The target was a GNAT family N-acetyltransferase.

Target sequence: MSVVPRPAPLSDSVSPASDSHAPAASPNVHVRPAAVADAAWLASVSQASFVRHLHDYLTSAQPGVGRFWEVVLEHPASFPGRCFLVAETDEGERLGFADLTLVDPGLAHLSYICVVRAARGRGVARALLRAYLDRHPGVRGMRLDVFADNAPARALYDRLGFTIESTSTWWVTDVAPDRSAASAGVRFDGLHAARAWFETYGFGELTAVVGDSDVRFGRPSARVLRCFDVATLRQPAVVAAVLREFPEIDRVLVMASGDAPPPCALGDLRAVNHSLRMSTPEIRTRLELT

Starting minibinder sequence: MLTYEEVKKYKKEVEELIAEVRKEMGIEADKTAGFGGYGAMGNPDDQKPYLELQKILKALFKIKRALEKQEKEYEEAMEE

Predicted starting complex, target first:
């Protein structure tokens, strides 16, 4: 089985932004593309940027994400349109980074923008975005996901002309292996590759096969299984089969629109986070004014 | 209501549609992977195109099974 280069950590949530009332970037803030050698630092900044009780739900908070970002940086042709930028001083002190993906010719998705605490208030986030746009002259719109309780980031995005397109609630229920549960007829596509991926990076994907249907799952961490389809919450036999293969999983996560819990046969759902998808059709105009 | 030849023809056509839908599902899965998300973590909206194709695939398999049942009934009738 060949190594599959495609799976990458996913978090549509962005880290806290720099101090958004700051003026244009200071003269000693310069932006460059990330090199492979930056990957460990990117991972450490990313992990430090998220509140600890959410780490199990975030691939970008896992200890192996730096190894994955080395792969992305070493193989740009395998990750077309993905761009990591680093902000630094003339002396080489790293101040922050941004991770963007070109999703359409005119639209970029901002996955992460992180500014180290000591560098906040110096216009680092704006410098990162400006440098991205300079490198991608066709991009006019931008899209991101942000935690609803990230007031500094939301204030920045509001000033940049982003508006809320949708909201998501992160629902979690506790689960445990049940050897008596019916799970016959559930197979796994690529189970060996999925295990190897997970062992390498600490996150991954998994596909169960039931008859003619595939059920895709995420594993953002060792203990969490994510359902992408709310309907999977009503398929306890499929979930039981996953737990038999990965008995360390103790929670199921689903992200769903709105504030009402989806129907669930696995247990009681509790909300652990709220996130917002935001976008702007004209990032350049507002970036110049701020 | 379908002739035996029509059943065989439509079964082949449905098999070709199933193959095309699986190809499109692979393209949609790659978009979320290349997007910087592994599908593991993305906004639920990013999964919708893949999930809609999955519904189409389920419907095509239902049609295929119905055609297979009719095909078998014709073949059994010919054997007497």
């Amino acid at each position: 089985m060949s190594v599959v280069p495609r799976p990458a950590p996913l978090s549509d949530s962005v880290s806290p932004a720099s101090d958004s009332h700051a003026p244009a970037a200071s003269p000693n803030v310069h932006v460059r593309p990330a090199a492979v050698a930056d990957a460990a630092w990117l991972a450490s900044v990313s992990q430090a940027s998220f509140v600890r009780h959410l780490h199990d739900y975030l691939t970008s908070a896992q200890p192996g994400v730096g190894r994955f970002w080395e792969v992305v940086l070493e193989h740009p042709a395998s990750f077309p349109g993905r761009c990591f930028l680093v902000a630094e001083t003339d002396e080489g002190e790293r101040l922050g980074f941004a991770d963007l993906t070109l999703v359409d010719p005119g639209l970029a998705h901002l996955s992460y923008i992180c500014v180290v605490r000591a560098a906040r208030g110096r216009g680092v986030a704006r410098a990162l975005l400006r440098a991205y746009l300079d490198r991608h002259p066709g991009v006019r719109g931008m899209r991101l996901d942000v935690f609803a309780d990230n007031a500094p980031a939301r204030a920045l995005y509001d000033r940049l002309g982003f508006t809320i397109e949708s909201t998501s609630t992160w629902w979690v229920t506790d689960v445990a292996p049940d050897r008596s549960a019916a799970s016959a007829g559930v197979r796994f596509d690529g189970l060996h590759a999925a295990r190897a991926w997970f062992e390498t990076y600490g996150f991954g994907e998994l596909t169960a096969v039931v008859g003619d249907s595939d059920v895709r799952f995420g594993r953002p961490s060792a203990r969490v299984l994510r359902c992408f389809d709310v309907a999977t919450l009503r398929q306890p036999a499929v979930v039981a089969a996953v737990l038999r293969e990965f008995p360390e999983i103790d929670r199921v996560l689903v992200m769903a629109s709105g504030d009402a819990p989806p129907p669930c046969a696995l247990g009681d759902l509790r909300a652990v986070n709220h996130s917002l998808r935001m976008s702007t059709p004209e990032i350049r105009t507002r970036l110049e004014l701020t | 209501m379908l002739t035996y030849e029509e059943v065989k023809k439509y079964k082949k056509e449905v098999e070709e549609l199933i193959a095309e839908v699986r190809k499109e599902m692979g393209i949609e899965a790659d978009k979320t992977a290349g997007f910087g998300g592994y599908g593991a973590m993305g906004n639920p909206d990013d999964q919708k195109p893949y999930l809609e194709l999955q519904k189409i695939l389920k419907a095509l398999f239902k049609i295929k099974r119905a055609l297979e049942k009719q095909e078998k009934e014709y073949e059994e009738a010919m054997e007497e």

All structures and effects described here were computed, and none was measured experimentally.

## Trial 1: R22Y, G42R, L51V

In the starting binder, Arg22 in helix 1 grazed the target's Asp212 and Asp214, loop residue Gly42 grazed Arg226 and Met255, and Leu51 in helix 2 rested against Asp229. With R22Y, G42R and L51V, predicted binding was far weaker. No reliable arrangement of the complex emerged, so contacts could not explain the loss.

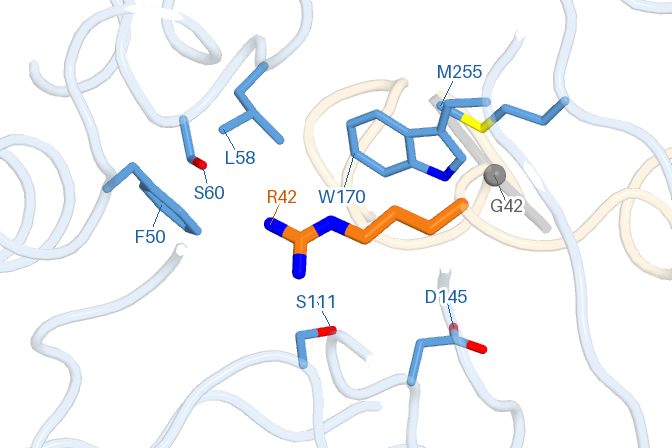
G42R near target Asp145, Trp170 and Met255, with the old side chain gray, the new one orange and target residues blue. Each close-up shows one of several predicted models, with close polar atoms joined by dashes; only those that persist from model to model count as bonds in the text.

## Trial 2: A29R, M41S, Q54N

Binder Ala29 in helix 1 had no lasting contact, loop residue Met41 brushed target Arg226 and Met255, and Gln54 in helix 2 hydrogen-bonded to the Asp214 backbone. Predicted affinity increased, and this variant became the current lead. The binder shifted, with Arg29 lying against target Arg216, Ser41 hydrogen-bonding to Arg277, and Asn54 keeping the backbone bond. Either new contact may have helped.

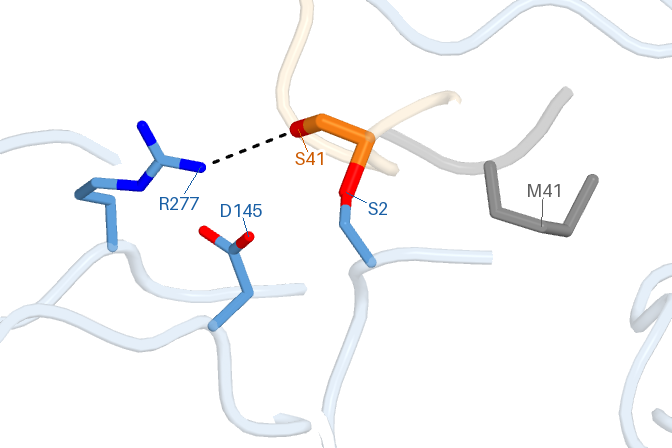
M41S with target Asp145 and Arg277, the old binder overlaid on the new pose.

## Trial 3: G34I, F35K

In the binder's loop, the Gly34 backbone hydrogen-bonded to target Glu205, while Phe35 nestled against Trp197, Phe203, Gly204 and Glu205. Predicted binding was essentially unchanged, and the pair was not kept. Ile34 retained the bond and pressed against target Thr59 and Glu205, whereas Lys35 kept only Trp197. One position's gain possibly offset the other's loss.

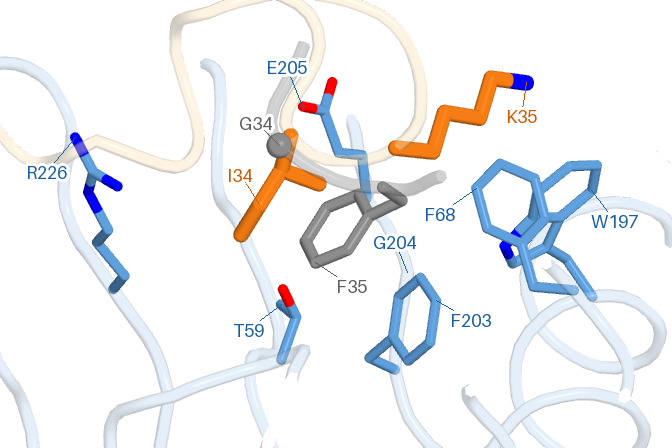
G34I and F35K with target Thr59, Trp197, Phe203 and Glu205.

## Trial 4: A33S

Binder loop residue Ala33 only skimmed target Glu205 and Arg216. Serine left predicted affinity about the same, so the current lead stood. Ser33 also skimmed target Met1, but its hydroxyl found no steady partner.

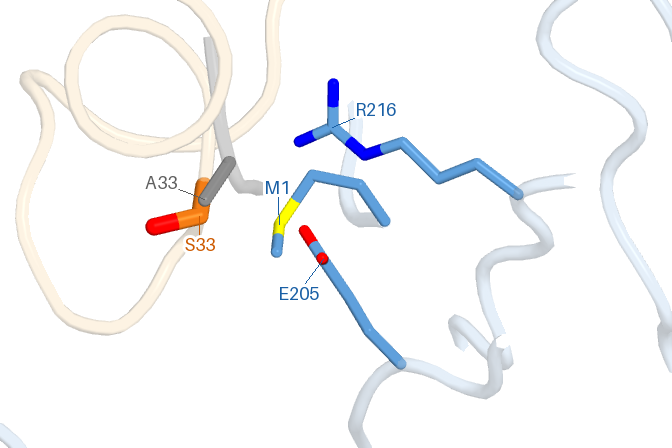
A33S with target Met1, Glu205 and Arg216.

## Trial 5: R29A, S41K, N43H

Binder Arg29 lay against target Arg216, Ser41 bonded to Arg277, and loop residue Asn43 bonded to Ser166 while touching Arg277. These substitutions were predicted to impair binding. In a shifted pose, Ala29 held target Arg216 through its backbone, and His43 added contact with Asp145. Lys41 reached target Ser2, Val4 and Arg226, but gave up the Arg277 bond and brought positive charge near Arg216, a plausible cost.

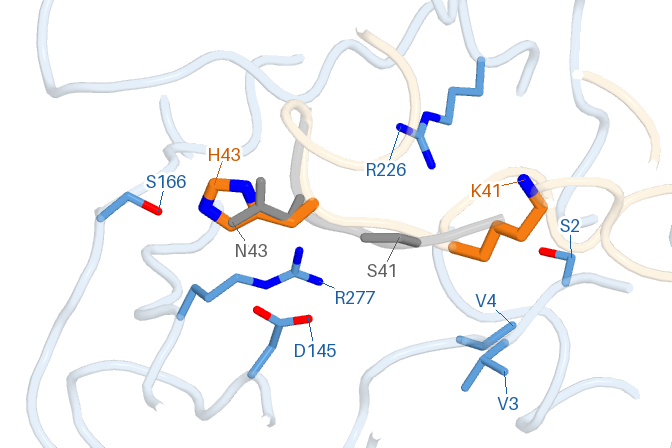
S41K and N43H with target Ser2, Val4, Asp145 and Arg277.

## Trial 6: L57K, K58E

On binder helix 2, Leu57 scarcely reached target Asp212, and Lys58 leaned on Ser213. Predicted binding was stronger, and both substitutions were carried forward. Lys57 bonded to the target's Asp212 backbone and formed a salt bridge with Asp214, which lost its bridge to binder Arg22. Glu58 added a hydrogen bond to target Ser213. Together they probably matched this polar, acidic patch better.

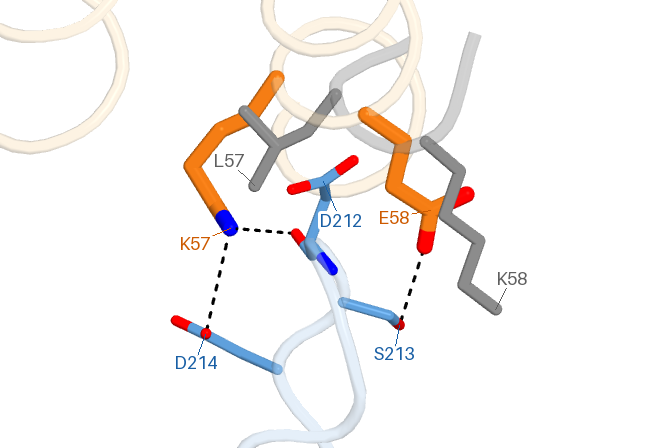
L57K and K58E with target Asp212, Ser213 and Asp214.

## Trial 7: N43H, N54E, E58Q

Binder Asn43, Asn54 and Glu58 hydrogen-bonded to target Ser166, the Asp214 backbone and Ser213, respectively. Replacing them made little difference to predicted binding, and the current lead stayed. All those bonds survived a shift in pose, while His43 added contact with target Asp145 and Gln58 bonded to the Asp212 backbone. Repulsion between Glu54 and target Asp214 may have cancelled these gains.

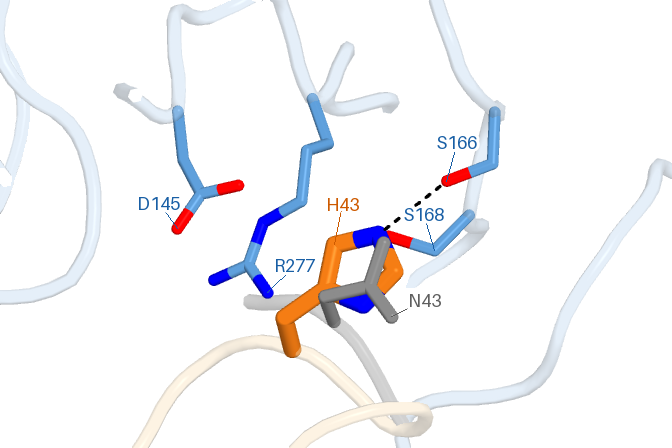
N43H with target Asp145, Ser166 and Arg277.

## Trial 8: A33S

A33S was tried again, now in a binder carrying Lys57 and Glu58, where Ala33 still skimmed target Glu205 and Arg216. Predicted binding was improved, making this the current lead. Ser33 itself made only glancing contacts, but binder Tyr38 now met target His109 and Ser41 met Asp145, while Pro44 left Ser168 and Met255. The benefit was probably indirect, through loop positioning, although the contacts did not explain why it depended on the background.

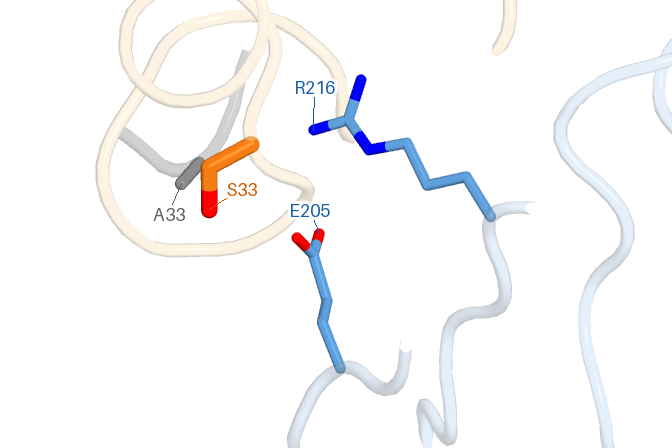
A33S with target Glu205 and Arg216.

## Trial 9: A40G, N54H, F61R

Binder loop residue Ala40 sat against target Val3, Val4 and Pro5. In helix 2, Asn54 bonded to target Ser213 and Asp214, and Phe61 covered Asp212. Predicted affinity decreased sharply. His54 and Arg61 both engaged target Asp214, but Gly40 traded its packing for a backbone bond to Met1, and the displaced binder lost backbone bonds to Arg216. Removing the methyl group may have loosened the loop, though the larger helix residues could also have moved the binder.

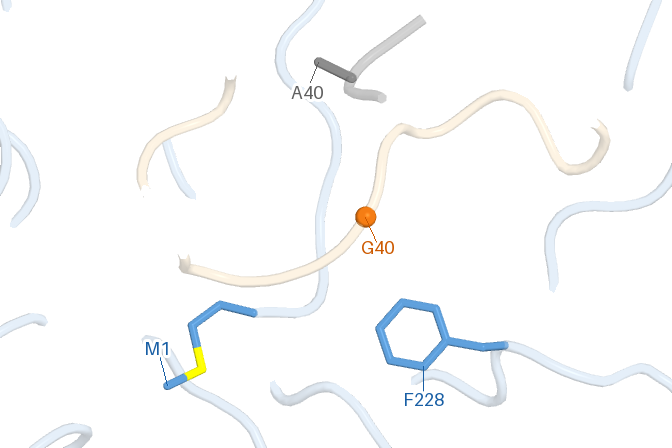
A40G with target Met1 and Phe228, the old binder overlaid on the new pose.

## Trial 10: D46Y, Q47G, E58H

In binder helix 2, Asp46 formed salt bridges with target Arg143 and Arg277, Gln47 bonded to Arg216 and touched Phe228, and Glu58 contacted Asp212 and Ser213. Predicted binding was greatly reduced. The pose changed: Tyr46 reached target Glu205 and Phe228, Gly47 held nothing steadily, and His58 kept a bond to Ser213. Losing the salt bridges and the glutamine's contacts probably mattered, and glycine also tends to destabilize helices.

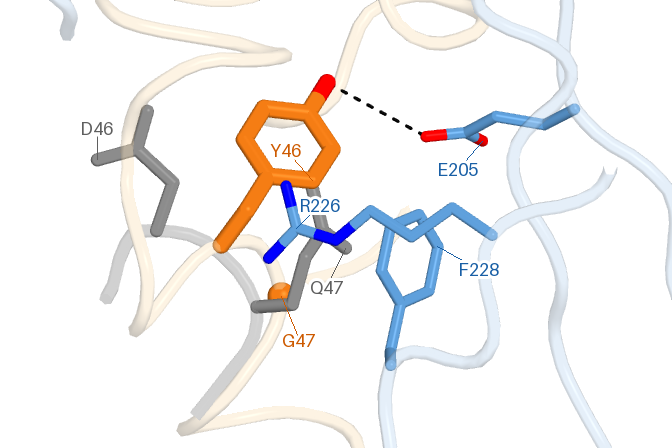
D46Y and Q47G with target Glu205 and Phe228, the old binder overlaid on the new pose.

## Trial 11: A40V, L51I, E58S

Binder Ala40 touched target Val3 through Pro5, Leu51 touched Asp229, and Glu58 bonded to Ser213. The variant had weaker predicted binding. Ile51 preserved its contact, but Val40 moved to target Phe228 as the binder shifted, and Ser58 lost the hydrogen bond. Valine may have been too bulky for alanine's place, and serine too short to reach.

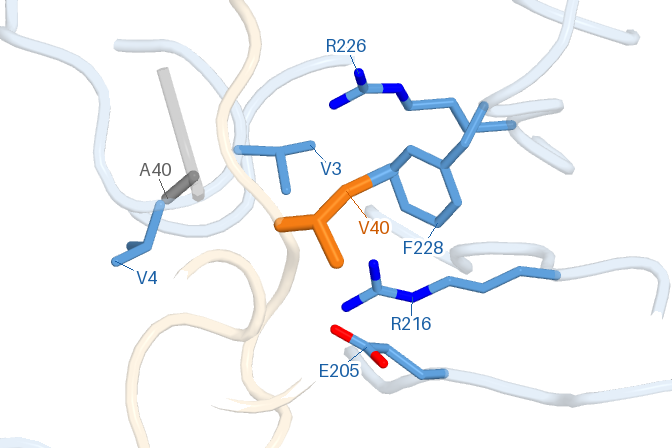
A40V with target Val3, Val4 and Phe228, the old binder overlaid on the new pose.

## Trial 12: F35A, G42K, Q47R

Binder Phe35 occupied a target patch including Val3, Phe68, Trp197 and Phe203. Gly42 grazed target Ser168, Arg226 and Met255, and Gln47 contacted Arg216 and Phe228. The combination was predicted to impair binding severely. In the altered pose, Ala35 hardly reached the patch and Lys42 met target Trp170. Arg47 paired with target Glu205 but sat near Arg216 and Arg226. Lost aromatic packing and charge repulsion were both plausible causes.

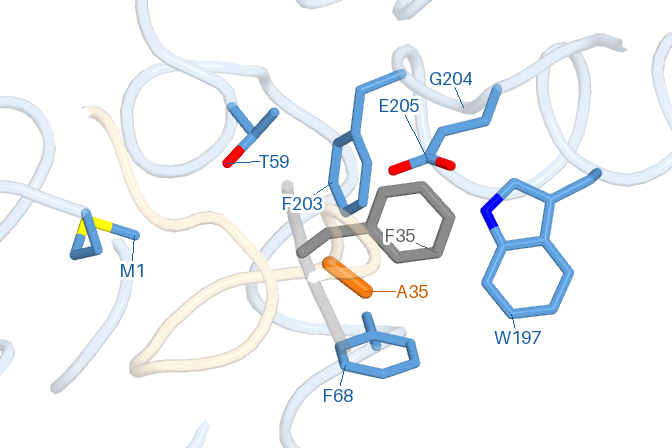
F35A with target Phe68, Trp197 and Phe203.

## Trial 13: S41T, N54D

Binder Ser41 hydrogen-bonded to target Asp145, and Asn54 to Ser213 and the Asp214 backbone. Predicted affinity decreased. Thr41 touched target Arg6 instead, while Asp54 kept only the backbone bond and placed its negative charge beside Asp214. The lost hydrogen bonds probably contributed. Repulsion was a less certain explanation, since Glu54 had been tolerated in trial 7.

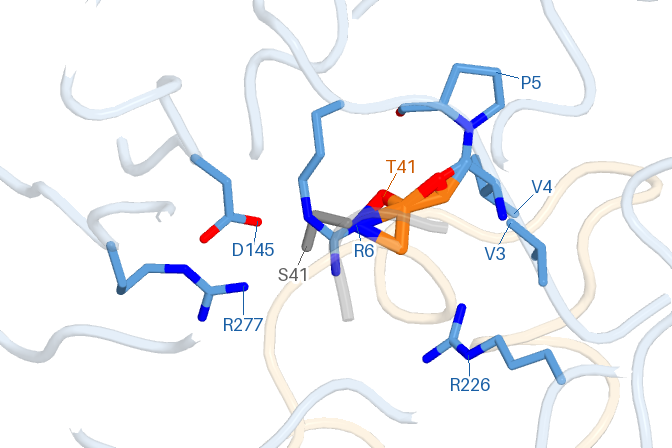
S41T with target Arg6, Asp145 and Arg277.

## Trial 14: G34K, E58N

The binder's Gly34 backbone bonded to target Glu205, and Glu58 contacted Asp212 and Ser213. With both replaced, predicted binding was reduced. Lys34 lost its bond, Asn58 kept only Ser213, and the repositioned binder lost backbone bonds to target Arg82 and Arg216. Lysine may have disturbed the loop, although Ile34 in trial 3 suggested that glycine was not essential.

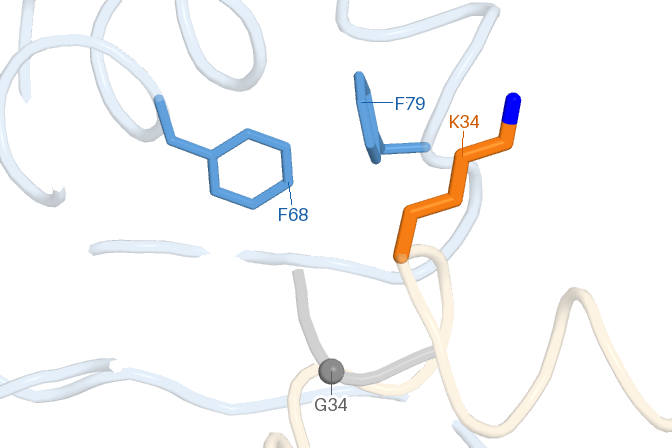
G34K with target Phe68 and Phe79, the old binder overlaid on the new pose.

## Trial 15: F35L, P44D, L51V

Binder Phe35 filled the aromatic patch, Pro44 in helix 2 rested on target Ala256 and Ser257, and Leu51 on Asp229. Predicted binding came out weaker. Val51 kept its contact and Asp44 bonded to the target's Ser257 backbone, but Leu35 retained only Trp197. Reduced packing may have contributed, yet Lys35 had been tolerated alongside Ile34, so lost bonds to target Arg216 and Asp145 could also have mattered.

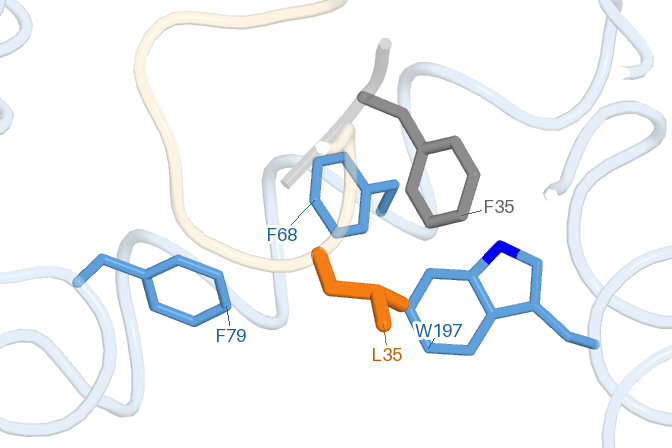
F35L with target Phe68, Phe79 and Trp197, the old binder overlaid on the new pose.

## The best design and what the target favored

The best design came from trial 8 and carried A29R, A33S, M41S, Q54N, L57K and K58E. Its predicted binding was far stronger than that of the start, and its interface was modelled with confidence.

Final sequence: MLTYEEVKKYKKEVEELIAEVRKEMGIERDKTSGFGGYGASGNPDDQKPYLELNKIKEALFKIKRALEKQEKEYEEAMEE

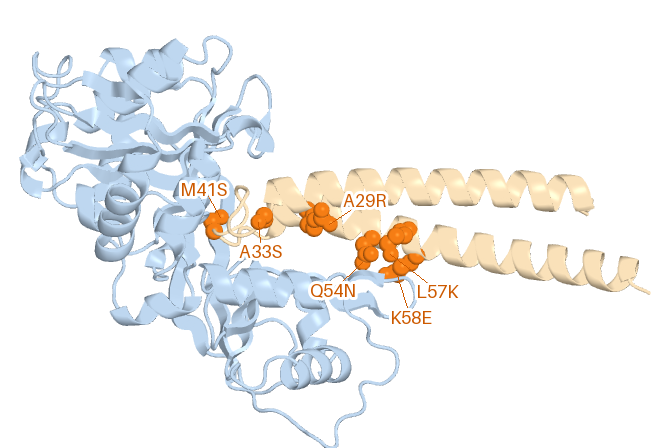
The final complex, with the target pale blue, the binder pale orange and side chains that differ from the start as orange spheres.

In the binder's loop, the predictions favored an aromatic Phe35 against target Phe68, Trp197 and Phe203, with small residues nearby: Ser33, Gly34, Ala40 against the target's N-terminus, and Ser41 bonding to Asp145.

Along helix 2, they favored complementary polar groups. Acidic Asp46 faced target Arg143 and Arg277, and neutral Gln47 bonded to Arg216, which binder Arg29, Thr32 and Tyr50 also held. The target's stretch from Asp212 to Asp214 suited an amide at binder position 54, positive charges at 57 and 65, a packing ring at 61 and a long hydrogen-bonding side chain at 58.

Most substitutions came in groups, so these individual preferences remained inferences. Overall, the predictions argued against enlarging binder positions 40 to 42, stripping contacts from 35, 46 or 47 without compensation, and putting positive charge at 41 or 47 near the target's arginines.